A tryptophan on a strand of the bacterial Immunity MXAN-0049 protein domain-containing protein marks the site, and a helical minibinder of 63 residues lies against it. All structures and binding changes here are computed, with nothing measured at the bench.

Target sequence: MVIYEPIPAEHYECVNAIHSEEYEVFREFDGSPRAATWKPIAVRRVRADKRQGFKPSDFPSLGFGPLVMRRTAVDALRDILEANGEVLPLSTDDGVELYVLNARVIDALDEANSTLRRIPGTDRIMWIKKPAFFASAIEGVDLFRLPHRGSSTYVSERFVERVKAAGLRGLDFNEVWSG

Starting binder: MTKSEILKILFIDFLADYKAKYKKRIKNAYKALYSFLRIEFKYDKKDIKKAAKENGLDIEDFF

Predicted structure:
Amino acid sequence: MVIYEPIPAEHYECVNAIHSEEYEVFREFDGSPRAATWKPIAVRRVRADKRQGFKPSDFPSLGFGPLVMRRTAVDALRDILEANGEVLPLSTDDGVELYVLNARVIDALDEANSTLRRIPGTDRIMWIKKPAFFASAIEGVDLFRLPHRGSSTYVSERFVERVKAAGLRGLDFNEVWSG
Amino acid sequence: MTKSEILKILFIDFLADYKAKYKKRIKNAYKALYSFLRIEFKYDKKDIKKAAKENGLDIEDFF
Repeated sequence: MVIYEPIPAEHYECVNAIHSEEYEVFREFDGSPRAATWKPIAVRRVRADKRQGFKPSDFPSLGFGPLVMRRTAVDALRDILEANGEVLPLSTDDGVELYVLNARVIDALDEANSTLRRIPGTDRIMWIKKPAFFASAIEGVDLFRLPHRGSSTYVSERFVERVKAAGLRGLDFNEVWSG
Repeated sequence: MTKSEILKILFIDFLADYKAKYKKRIKNAYKALYSFLRIEFKYDKKDIKKAAKENGLDIEDFF
């Protein structure tokens, strides 16, 4: 099995929350249901920098962990998304329908075979340079995050193939592990 | 170790990892680091901005 990390493609739009305190809400996603109390977070689509384009992305990047999706991506991937998380609406000022995925969390990291950056002088994981996974923990899983708050959203080869088959734009995929 | 020393180490390591992954999108890589530092580790914007400038990055457009 092969696991990928999605990254934003060059020249596609990204997204920011309008109010900086809302980033803590995104960081607290752990797959537990939030829809009953969810109030859509206000976001705005932005360029990555002044030298980048602003092409419409089906996956405009927050710059970290949780996936953000246009309605086109949600419609094309609904079965995978709903099997592996909770699709929650965001609010925009221009009528573009955006959603964020509160993905399932699986304790699948094989730390002994992974390369990790920890906060100097502590055991706390800041980010994972090269992940290794327990294959039995993720067998048949198309999308997951790890328990640490800074986790990327990891995806299967099936997810990558579905994105490509649907013609969805705005992501590249970096292969991070094979088992 | 001081907060400033930790920030310097993290900027060097994180940007090196993310430059290979993001290529010309250095501000995307820096946005990821910025969000970790602000949200996860509660560094204030002023300290992050100082460390970013020492690494040749301008963060005026970030949250």

The binder's first helix runs past target P120, M126 and that tryptophan, W127, toward I7. Its second helix crosses the target loop from L62 to F64 and reaches target Y23, E24 and R27. Each design modifies the running best, initially the starting binder.

Design 1, F36I/F41Q, is predicted to bind more tightly. In the second helix, F36 rests on target R27 and M126, and F41 on target I119 and R124. I36 keeps only M126 and Q41 only I119, while binder E40 loses a salt bridge to target R149. Less aromatic bulk may let the helix sit better, though the contacts alone do not explain the gain. Both replacements carry forward.

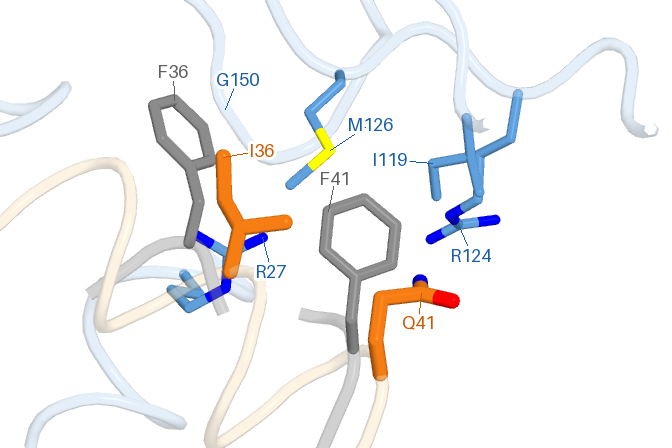
F36I/F41Q near target R27, I119, R124 and M126, with old side chains gray, new ones orange and target residues blue. These views use one predicted model apiece and draw its polar contacts as dashes; a bond that most other predictions lack is treated as absent in the text.

Design 2, I9W/E40D, gives a predicted loss. I9, in the first helix, has no lasting target contact, while E40 forms salt bridges with target R27 and R124. The variant cannot be placed reliably, so the bulky tryptophan and the shorter acid are both possible causes. Design 1 remains the running best.

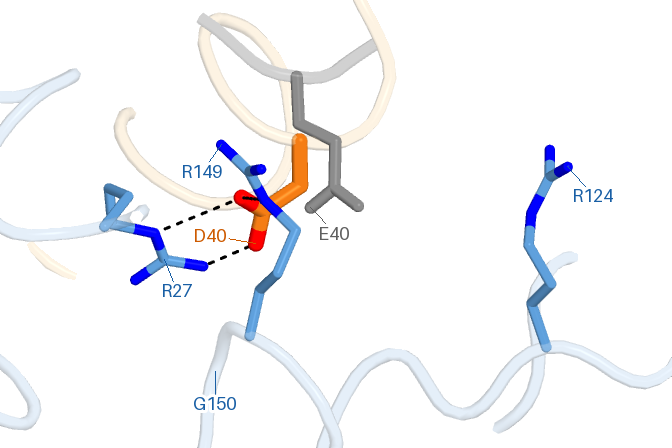
E40D beside target R27, R124, R149 and G150.

Design 3, Y18R/Y22G, is predicted to be strongly deleterious. Late in the first helix, Y18 lies against target W127 and Y22 against target I7 and P8. No dependable complex emerges. Losing both rings plausibly costs packing, and glycine may also loosen the helix.

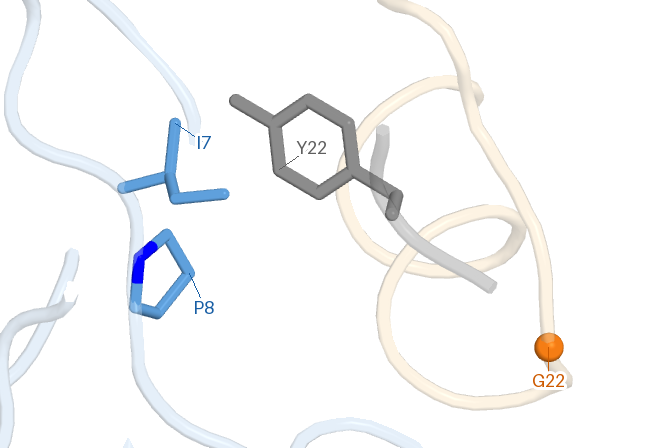
Y22G laid onto the earlier pose, beside target I7 and P8.

For design 4, L33M/I36Y, predicted affinity is much lower. In the second helix, L33 grazes target M126 and W127, and I36 leans on M126. The new arrangement is uncertain, but tyrosine may be too large for the space isoleucine fills.

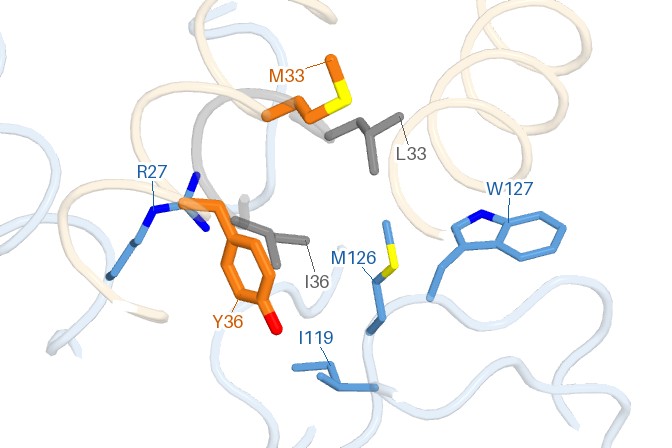
L33M/I36Y with target R27, I119, M126 and W127.

Design 5, I26L, is expected to be a weaker binder. I26 begins the second helix without a stable target partner. Leucine brushes target D49, and binder K27 gains contact with target A48. These additions do not account for the loss; the altered branching may disturb the binder's own packing.

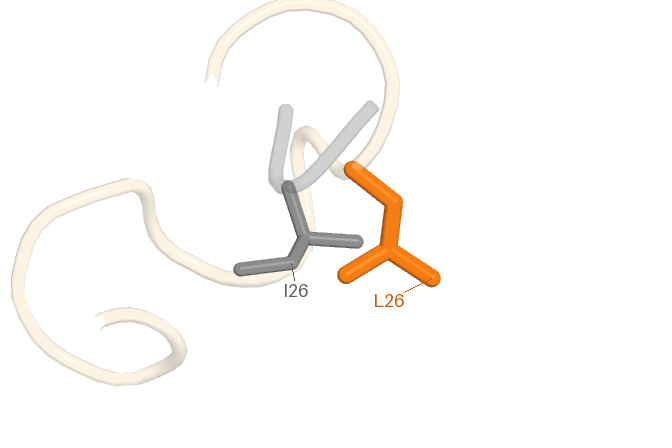
I26L, with no target residue near enough to draw.

Design 6, I6T/L10N, brings a large predicted loss. I6 meets target P120, and L10 nestles among target R117, P120, M126 and W127. The variant has no trustworthy placement. Polar side chains probably suit this largely nonpolar patch poorly, since burying them costs hydrogen bonds to water.

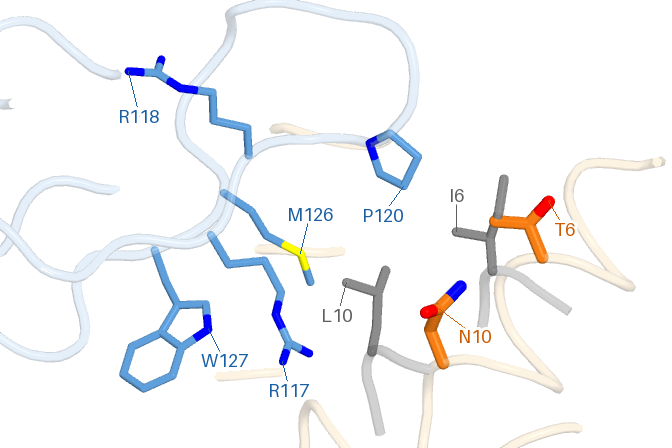
I6T/L10N facing target R117, P120, M126 and W127.

Design 7, I6P/L37V, is predicted to bind far more weakly. The original side chains touch target P120 and M126, respectively, and the new contacts are unresolved. Proline could distort the first helix, while the shorter valine could fall short of M126.

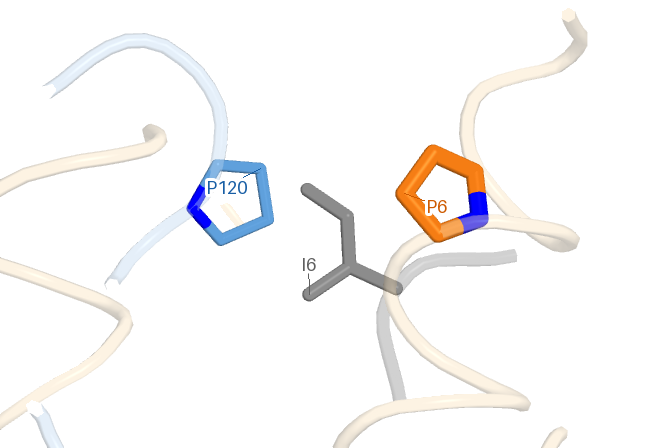
I6P next to target P120.

Design 8, I36F, is predicted to be highly deleterious. I36 sits on target M126, and restoring phenylalanine leaves the binding mode uncertain. This isolates part of design 1: with Q41 present, the predictions clearly prefer isoleucine at binder position 36. Together with design 4, it suggests that a ring fits poorly there.

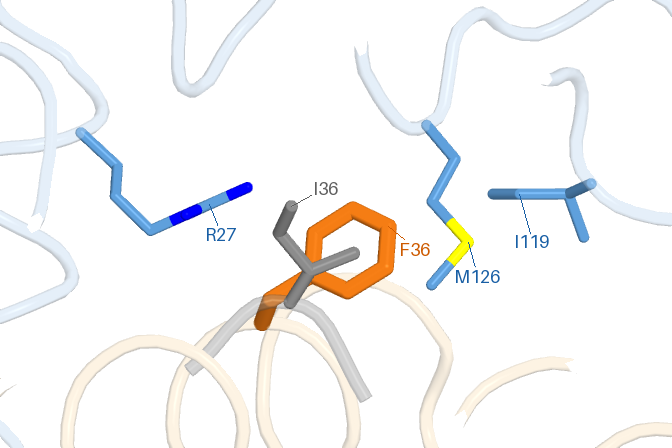
I36F among target R27, I119 and M126.

With design 9, D17S/Y22L, predicted affinity falls steeply. D17 hydrogen bonds to target W127 and pairs with the charge of target K129, while Y22 covers target I7 and P8. The variant's position is unreliable. Serine gives up the salt bridge and leucine the flat ring, and either could matter.

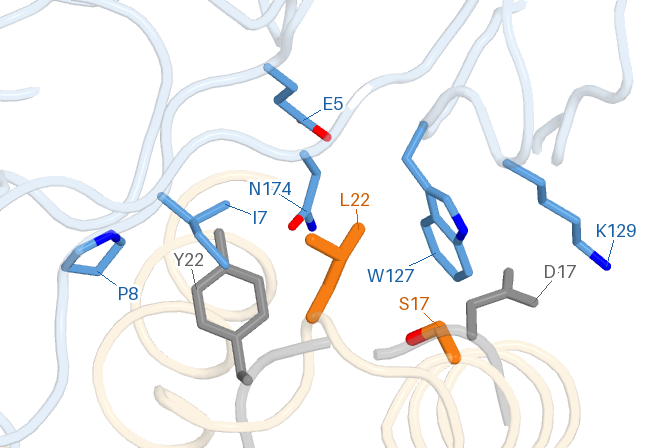
D17S/Y22L laid onto the earlier pose, near target I7, P8, W127 and K129.

Design 10, Y18R/I26M, is expected to be a much weaker binder. Y18 contacts target W127, I26 has no regular partner on the target, and the variant yields no convincing complex. Both designs containing Y18R fare badly, suggesting the ring matters, but neither tests it alone. The running best is still design 1.

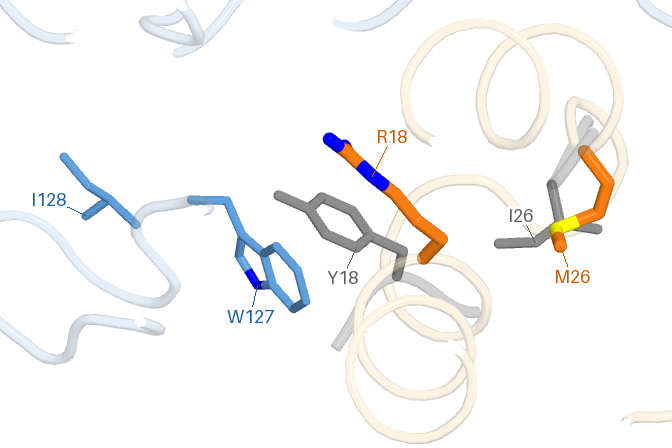
Y18R/I26M with target W127 and I128.

Design 11, D17M/K31R, is predicted to be beneficial. M17 trades the aspartate's hydrogen bond and salt bridge for packing against target W127 and K129. In the second helix, R31 keeps the lysine's hydrogen bonds to target N16 and the V15 backbone, and exchanges the backbone of target L62 for that of S61. Its packing moves from target L62 and G63 to C14 and A48. Other contacts shift too: binder N28 gains target P8, and binder I36 leaves target M126.

Methionine may suit the broad tryptophan ring, and arginine's multiple donors may bridge the backbone oxygens better. Their contributions cannot be separated, and both enter the running best.

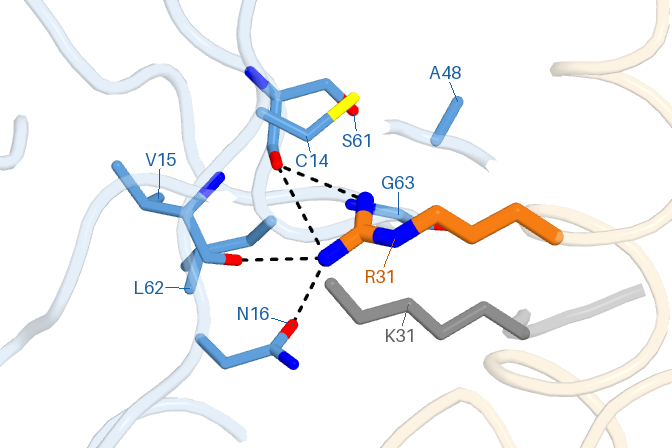
K31R among target C14, V15, N16, A48, S61 and L62.

Design 12, F14S, gives a predicted gain. In the first helix, phenylalanine packing against target W127 becomes a serine hydrogen bond to the same residue. Binder D13 loses its own hydrogen bond to W127, while binder K21, Y22 and R25 gain packing on target E5, P8 and E10, respectively. A small polar side chain seems to satisfy the tryptophan while letting the helix settle. This becomes the running best.

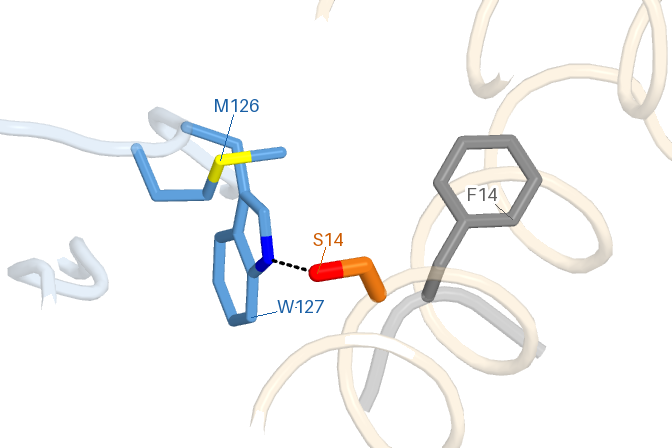
F14S beside target M126 and W127.

Design 13, N28S/A32Y, is predicted to bind much more weakly. N28 rests on target P8, whereas serine only skims target S61 and G63. A32 scarcely reaches G63, but tyrosine presses on target F64 and G150 and hydrogen bonds to the G150 backbone. The binder shifts, losing contacts with target K129, D172 and N174. The ring may gain local contacts by displacing the rest of the interface.

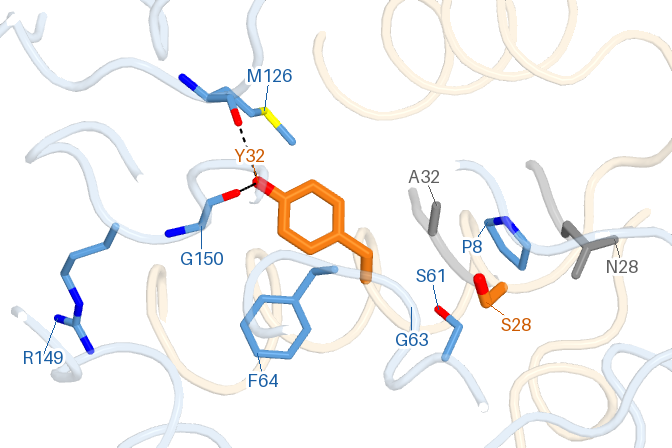
N28S/A32Y with target P8, S61, G63, F64 and G150.

Design 14, A32Y/I39Y, produces a large predicted loss. Y32 again reaches target F64 and G150, and also engages target R27 and R124. I39 lies on target Y23, R27 and F64, whereas Y39 meets target S20 and E24. The binder moves, and its S14 and K21 lose hydrogen bonds to the target. Crowding at binder position 32 is a plausible shared cause.

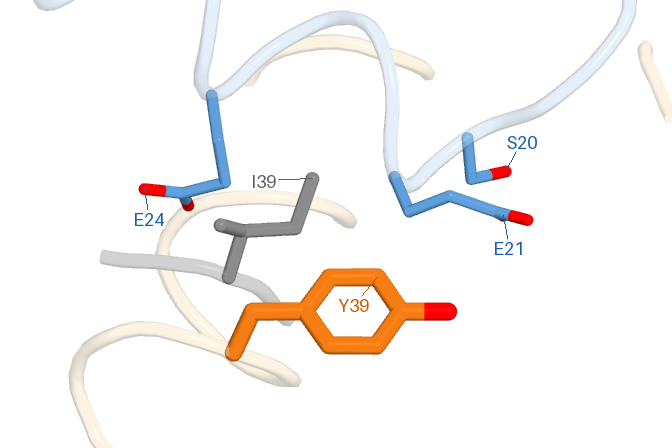
I39Y near target S20, E21 and E24, with the old binder laid onto the new pose.

For design 15, A16E/A32Y, predicted affinity is far lower. A16, in the first helix, makes no persistent target contact, and A32 lies at the edge of target G63. The new contacts cannot be read with confidence. A32Y is never tested alone, but it now accompanies large losses with three different partners.

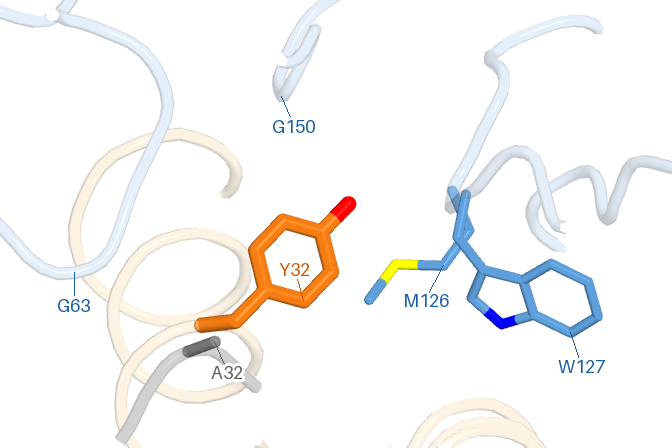
A32Y laid onto the earlier pose, near target G63, M126, W127 and G150.

Design 16, I39Y/E40D, is predicted to be roughly neutral. Y39 retains only target Y23 among the isoleucine's partners. D40 keeps its backbone hydrogen bond to target R27 and packing on target R149, but lacks the glutamate's salt bridge to target R145. This end of the helix appears tolerant, which further implicates A32Y in design 14. Neither replacement is kept.

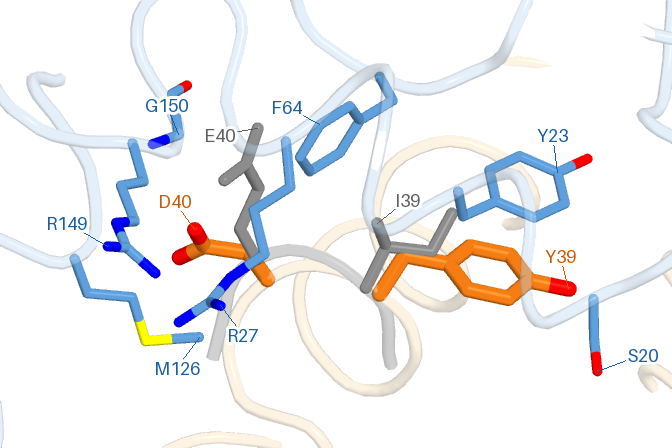
I39Y/E40D with target Y23, R27, F64, R149 and G150.

Design 17 applies I26L to the current running best and is predicted to be strongly deleterious. I26 still has no consistent target contact, and the leucine variant cannot be positioned reliably. Interface contacts offer no explanation, though a repeated loss supports a role in shaping the binder itself.

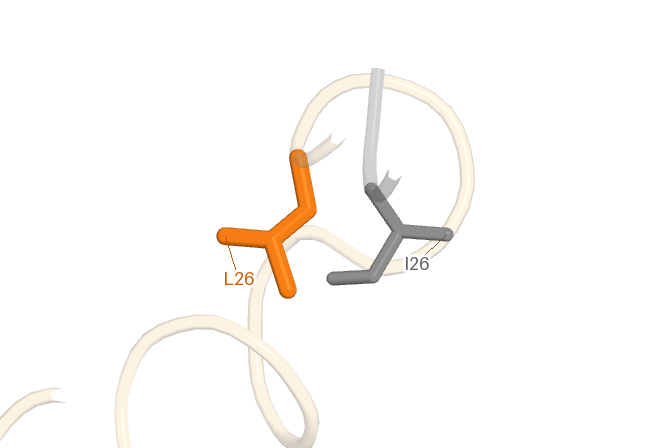
I26L laid onto the earlier pose, with no target residue close enough to show.

Design 18, E40D, leaves predicted affinity about unchanged. Aspartate preserves the backbone hydrogen bond to target R27 and forms a salt bridge with it in place of target R145, while packing on target F64, R149 and G150 disappears. The nearby arginines seem to offer a partner to either acid. The running best keeps E40.

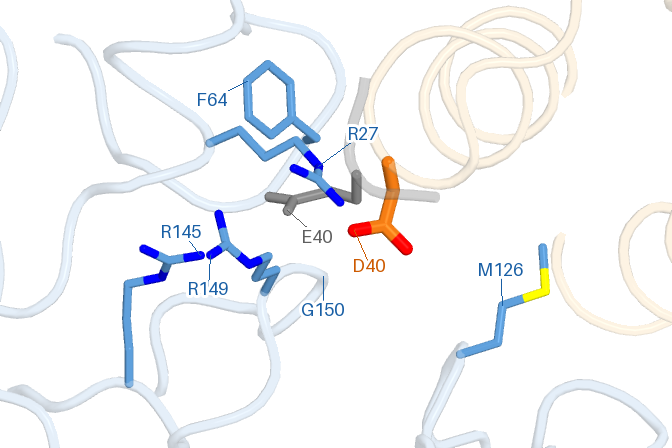
E40D among target R27, F64, R145, R149 and G150.

The overall best is design 12, carrying F14S/D17M/K31R/F36I/F41Q. It is predicted to bind far more tightly than the starting binder, with a confidently modelled interface.

Final binder: MTKSEILKILFIDSLAMYKAKYKKRIKNAYRALYSILRIEQKYDKKDIKKAAKENGLDIEDFF

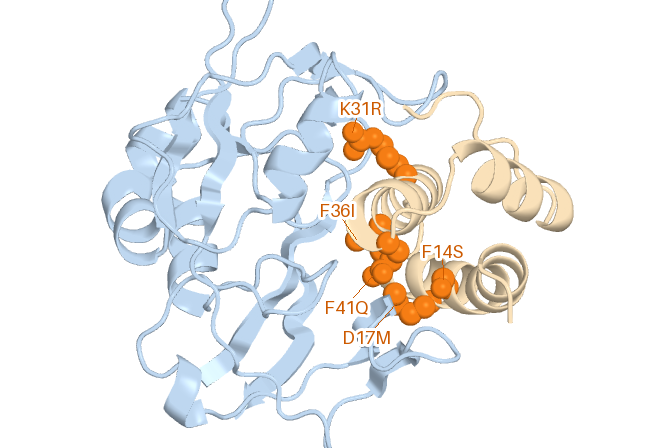
The final complex, with the target pale blue, the binder pale orange and side chains that differ from the start as orange spheres.

Along the binder's first helix, the predictions favor nonpolar I6 and L10 against the patch around target P120 and M126. At target W127 they favor a small hydrogen-bonding S14, accompanied by M17 and aromatic Y18, with binder Y22 covering target I7 and P8. Along the second helix, they favor R31 donating hydrogen bonds to target V15, N16 and S61, and aliphatic I36 and L37 on target M126. Of these preferences, only S14 and I36 rest on single replacements. Binder D13, K21, R25 and K27 add modelled salt bridges to target R117, E5, D172 and D49, respectively, although their importance is untested.

Binder position 40 accepts either acid, and position 39 appears to tolerate tyrosine. The predictions favor keeping I26 despite its lack of steady target contact, and avoiding aromatic bulk at binder positions 14, 36 and probably 32. Less directly, they also argue against polar or helix-breaking residues at 6 and 10, and against removing the rings at 18 and 22.